# Point mutations in a minibinder against a gamma-glutamylcyclotransferase family protein

The target was a gamma-glutamylcyclotransferase family protein from Endopterygota.

Target sequence: MLMLKGVTTKEMNLHKIFVYGTLKRNEPNHSWFAKNAEGYYKYIGDAKTVEKLPLIIATKYNVPFILKSPGNGTNIIGEVYEVDDKVFADLDILEEYPDFYTREQFDVTLLNGGSSVKVWIYVIQNFNPKLLNETYYESYSNSGSHGKPYDPRDASTLEELNA

Starting binder sequence: QSPAVRALLEAYQRLRRSPASRREKIRQFFEAFRRAREAARNDPEARQELAEVFRQAIAELRRQQ

Predicted starting complex, target first:
Amino acid sequence: MLMLKGVTTKEMNLHKIFVYGTLKRNEPNHSWFAKNAEGYYKYIGDAKTVEKLPLIIATKYNVPFILKSPGNGTNIIGEVYEVDDKVFADLDILEEYPDFYTREQFDVTLLNGGSSVKVWIYVIQNFNPKLLNETYYESYSNSGSHGKPYDPRDASTLEELNA
Amino acid sequence: QSPAVRALLEAYQRLRRSPASRREKIRQFFEAFRRAREAARNDPEARQELAEVFRQAIAELRRQQ
Repeated sequence: MLMLKGVTTKEMNLHKIFVYGTLKRNEPNHSWFAKNAEGYYKYIGDAKTVEKLPLIIATKYNVPFILKSPGNGTNIIGEVYEVDDKVFADLDILEEYPDFYTREQFDVTLLNGGSSVKVWIYVIQNFNPKLLNETYYESYSNSGSHGKPYDPRDASTLEELNA
Repeated sequence: QSPAVRALLEAYQRLRRSPASRREKIRQFFEAFRRAREAARNDPEARQELAEVFRQAIAELRRQQ
């Protein structure tokens, strides 16, 4: 199956993933990594996007989304994880890639040393441009003062984001 | 057929008929899969079947929308 017990004779393919929403530590879906992912994952550090991107909270389920509109928004603070092919495939399922989220590579700067690394970010590519008028966040917290607590019944759709 | 595999198939059928959103169904099915793998922790053949069932069921759940 996958690398177990920390010893393998196979070379792993490792991917850097930037999470910015409910998968962050201390956020509602973080436990998915430990409970439901099948494979290797490792928290690398907090990071900030080099490029500005719009991080908004949208739909009636109050979901944090990065919109694919580079140059707009903020330099977003999030978390970098290193994952193997299996966890990466599981994330694609969880995020409904490519039917809901797409994913793109961006540069981020690690906050604990200033290193720049290229990471995958799940973003919304197709959205009504009026969403660019929403409040932009630098960092997401479910318990933040925005008044939009995440609803774990999340049934958000692209139709909603294009309405 | 292994009880763990049957349990995962039953979870899929329940979720398929459920009014829950596709997104919620996928999350719940990850949990059902975790439980089934734990139940089959000492049965490598069943664990292989569980992985195959999981992939097929996910594909079907994604087609619902």

All structures and binding effects described here were computed, not measured.

1. The first round made the mutation R34F in helix 2 of the binder, where the arginine had rested against target K35. The variant was predicted to gain affinity and became the parent sequence. F34 contacted target W32, K35 and N36, and its ring probably suited the tryptophan and the lysine's hydrocarbon stem better than a positive side chain had. Binder F30 and E31 let go of target N36, while binder E31 and R47 gained salt bridges to target K35 and E38, respectively.

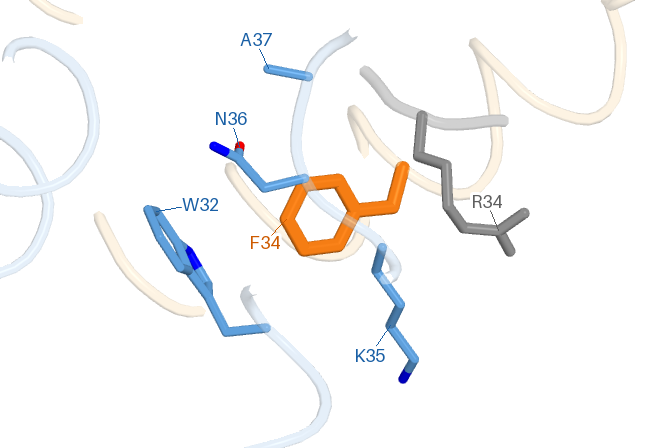
R34F, with the old side chain in gray, the new one in orange and target W32, K35, N36 and A37 in blue. These views use one predicted model apiece and draw its polar contacts as dashes; only those that persist from model to model count as bonds in the text.

2. R23K changed a helix 2 arginine that formed salt bridges with target E96 and D154 and lay against target F100 and S156. Predicted binding remained about the same, and the parent sequence was kept. Lysine preserved the bridge to E96 and the surrounding contacts, and also touched target A155. Neither it nor binder R27 bridged to D154, which suggested that pairing with this aspartate was dispensable.

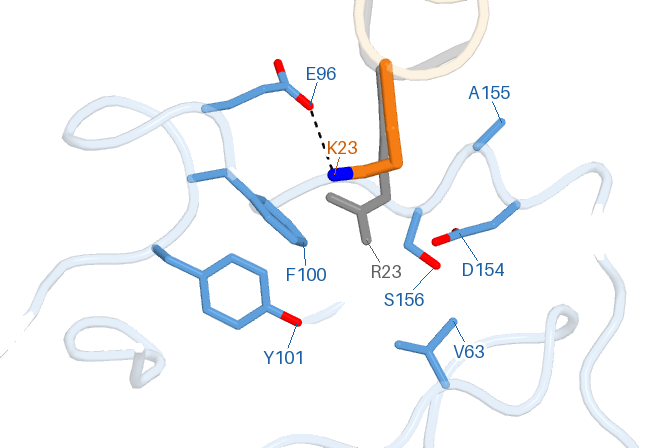
R23K beside target E96, F100, D154, A155 and S156.

3. R23H put histidine in place of the same arginine, between target E96, F100 and D154. Computed binding was far below that of the parent sequence. Histidine made a hydrogen bond to E96 but no salt bridge, and binder R27 lost its bridge to D154. Since lysine had given up the D154 bridges without penalty, the likelier cause was histidine's shorter reach and largely neutral ring at an acidic site.

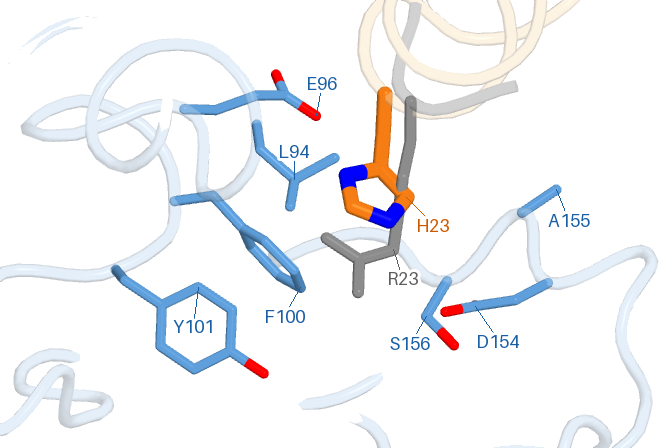
R23H beside target E96, F100, D154 and A155.

4. E31R reversed the charge of the helix 2 glutamate that paired with target K35. The variant was predicted to lose much of its affinity and was set aside. R31 found no lasting partner on the target. The mutation removed the salt bridge and probably added repulsion from the lysine.

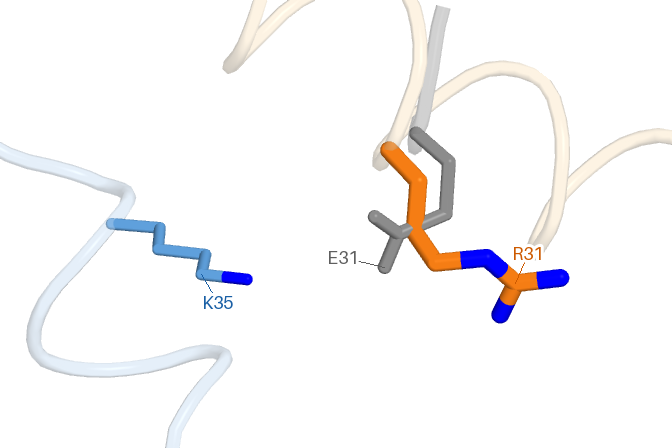
E31R beside target K35.

5. F34I exchanged the binder ring lying against target W32, K35 and N36 for a branched aliphatic side chain. Relative to the parent sequence, modelled binding deteriorated sharply. The variant could not be placed reliably on the target, so its contacts were unknown. With arginine and isoleucine both inferior to phenylalanine, the site appeared to favor a broad aromatic face over hydrophobicity alone.

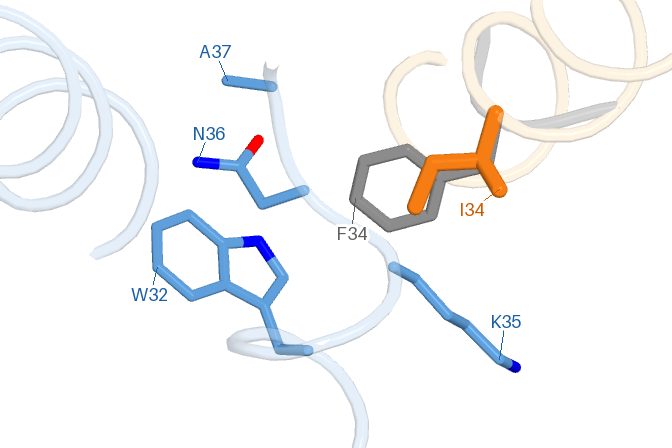
F34I, laid onto the parent's pose, with target W32, K35, N36 and A37.

6. R23A reduced to a methyl group the binder side chain that reached target E96, F100, D154 and S156. Predicted binding fell far below that of the parent sequence. Alanine only grazed E96, and the salt bridges from binder R27 to target D154 and from binder R62 to target D99 also disappeared. Together with the lysine and histidine results, this pointed to a need for a long, positively charged residue.

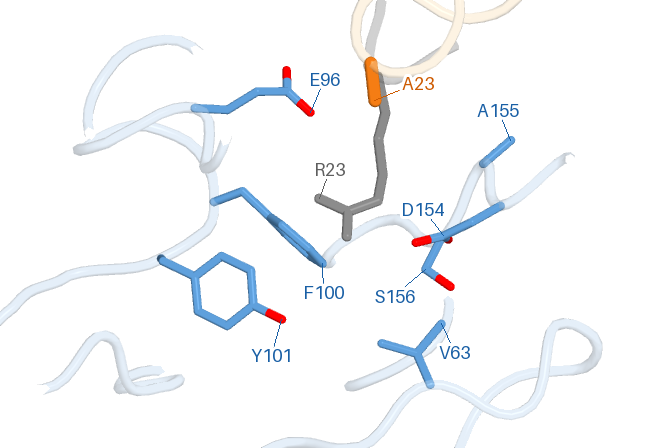
R23A beside target E96, F100, D154 and S156.

7. E31Y replaced the binder's acidic partner for target K35 with tyrosine. The variant was predicted to lose affinity and was not retained. Y31 lay against target W32 and K35, and binder S21 gained a hydrogen bond to the backbone of target D154, but binder R23 lost its packing against target E96 and binder R27 its bridge to D154. The ring's contacts may have partly offset the missing charge pair, which would explain a milder loss than with arginine.

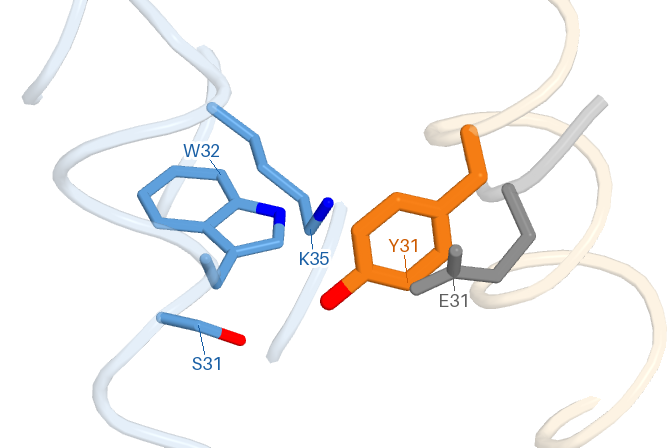
E31Y beside target S31, W32 and K35.

8. I26L moved the branch point of a helix 2 side chain seated against target I93 and E96. Computed binding deteriorated greatly relative to the parent sequence. No dependable bound arrangement emerged, so contacts could not explain the result. Because the isomers are alike in size and hydrophobicity, the shape of isoleucine probably mattered.

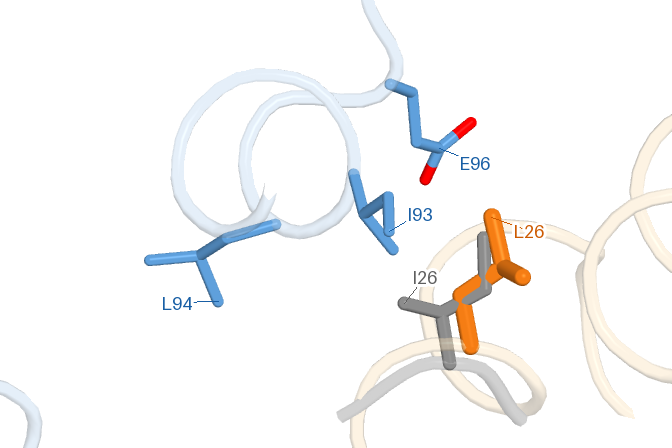
I26L beside target I93, L94 and E96.

9. R37V substituted valine for a helix 2 arginine that lay along target E38 and formed a salt bridge with it. Predicted binding rose greatly, and this variant, which also carried R34F, became the parent sequence. V37 still touched E38, without the bridge, and no new contact accounted for the gain. Binder R47 already paired with E38, so the flexible R37 may have been redundant and costly to hold in place.

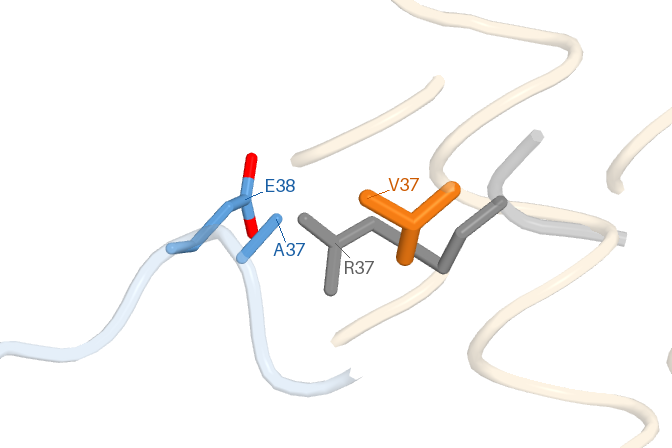
R37V beside target A37 and E38.

10. I26E introduced a carboxylate where the binder's isoleucine met target I93 and E96. The variant was predicted to lose a great deal of affinity, and its position on the target was left uncertain. A negative charge would plausibly be unwelcome between a hydrophobic residue and another glutamate, although leucine had shown that even an uncharged replacement could be costly.

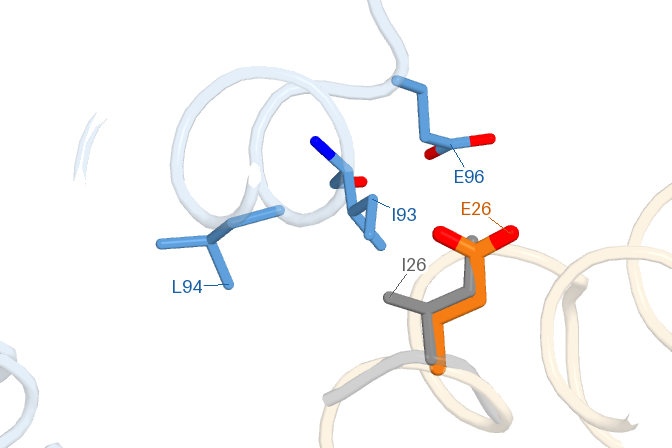
I26E, laid onto the parent's pose, with target I93, L94 and E96.

11. E24Q converted a helix 2 glutamate touching target A155 into its neutral amide. Modelled binding improved, and the mutation joined R34F and R37V in the parent sequence. Q24 kept the A155 contact and added a hydrogen bond to the backbone of target R153. The likely advantage was that an amide can donate a hydrogen bond, as a carboxylate cannot, and brings no negative charge near target D154.

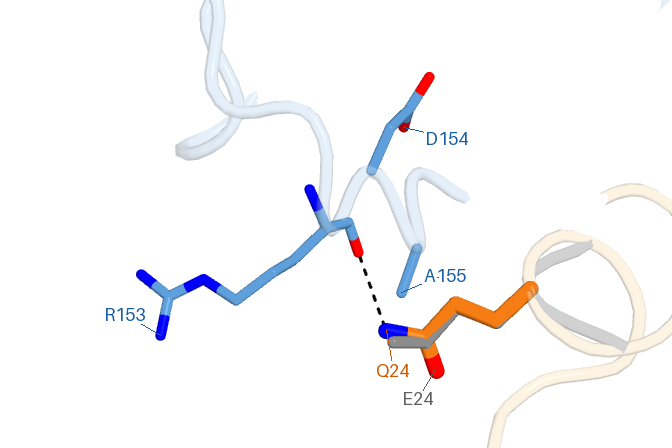
E24Q beside target R153, D154 and A155.

12. R27Y altered the helix 2 arginine that hydrogen-bonded to target Y150. Predicted binding was down against the parent sequence, which was kept. Tyrosine bonded instead to target N29 and lay against N29, W32 and L94. Binder R23 gained a hydrogen bond to the backbone of target S156 but left target A155, and binder R22 lost its hold on target D99. The new interactions apparently did not repay those surrendered.

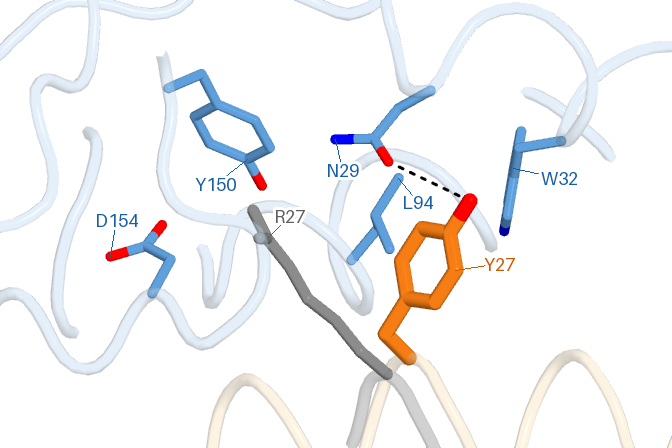
R27Y beside target N29, W32, L94, Y150 and D154.

13. Q24F placed a phenyl ring where the binder's glutamine touched target A155 and bonded to the backbone of target R153. The variant was expected to lose much of the parent's affinity. F24 leaned on R153 without a hydrogen bond, and binder R27 traded its bond to target Y150 for contact with target L94. Nonpolar contact seemed a poor substitute for polar bonds to this target loop.

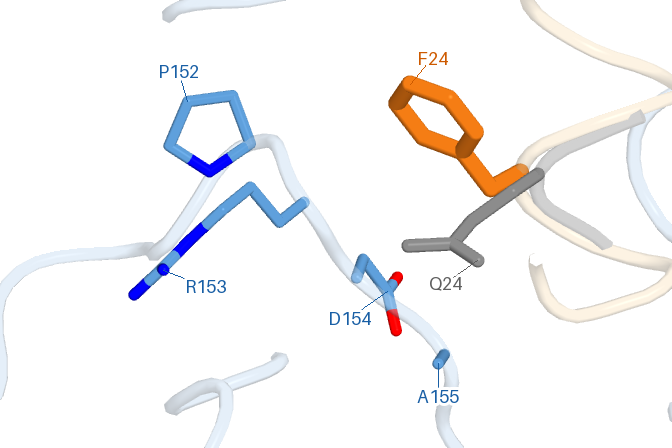
Q24F beside target P152, R153, D154 and A155.

14. R22K shortened a helix 2 side chain that formed salt bridges with target E96 and D99. Computed binding persisted essentially unchanged, and the parent sequence stood. K22 merely brushed E96, and binder R23 also lost its packing and salt bridge with that residue. The contacts did not explain this tolerance, but positive charge near the acidic loop may have counted for more than any particular pairing.

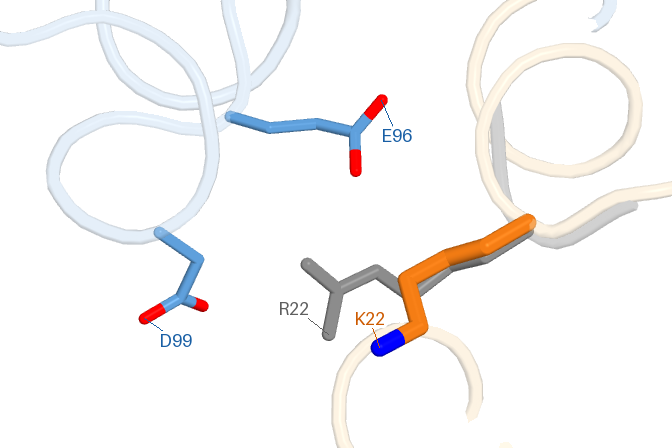
R22K beside target E96 and D99.

15. I26M put an unbranched side chain in place of the binder isoleucine adjoining target I93 and E96. Predicted binding was far down against the parent sequence. Methionine made only glancing contact with those residues. As leucine and glutamate had also fared badly, the site probably depended on the compact, beta-branched form of isoleucine.

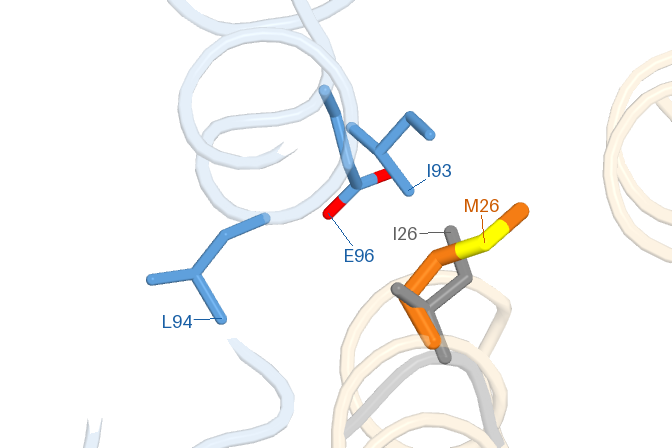
I26M beside target I93, L94 and E96.

16. Q24M exchanged the binder amide that engaged target A155 and the R153 backbone for a thioether of similar length. The variant was predicted to suffer a large loss of affinity. M24 only skimmed target P152, and binder R27 lost its bond to target Y150. Binder R22 and R23 also lost their packing against target D99 and E96, respectively. As with phenylalanine, the absence of a polar group was the likely cause.

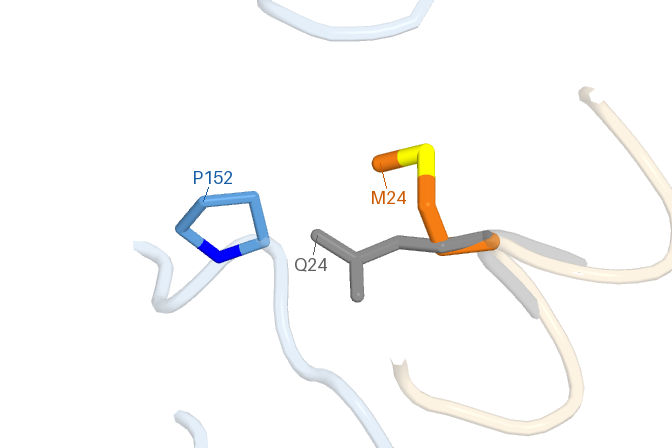
Q24M, with the parent binder laid onto the variant's pose, beside target P152.

The best design overall carried E24Q, R34F and R37V. It was predicted to bind far better than the starting sequence, and its interface was modelled with confidence.

Final binder sequence: QSPAVRALLEAYQRLRRSPASRRQKIRQFFEAFFRAVEAARNDPEARQELAEVFRQAIAELRRQQ

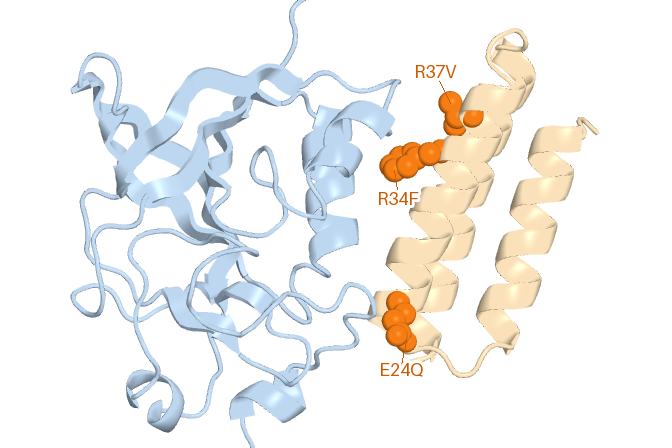
The final complex, with the target in pale blue, the binder in pale orange and the side chains changed by E24Q, R34F and R37V as orange spheres.

The predictions favored an interface carried by binder helix 2, with a nonpolar center. There, isoleucine at position 26 fitted against target I93 and E96, and an aromatic ring at 34 covered target W32, K35 and N36. Between them binder F30, which was never varied, met target W32, D90, I93 and L94. Valine was preferred to arginine at 37, beside target E38. From helix 3, binder R47, I58 and R62 supplied further contacts whose importance went untested.

Around this center, the predictions favored complementary polar groups on the binder: a long cation at 23 near target E96 and D154, arginine or lysine at 22, glutamine at 24 for the backbone of target R153, arginine at 27 for target Y150, and glutamate at 31 for target K35. They disfavored short or neutral residues at 23, hydrophobic residues at 24, tyrosine at 27 or 31, a positive charge at 31, loss of the ring at 34, and every replacement tried for I26, however conservative.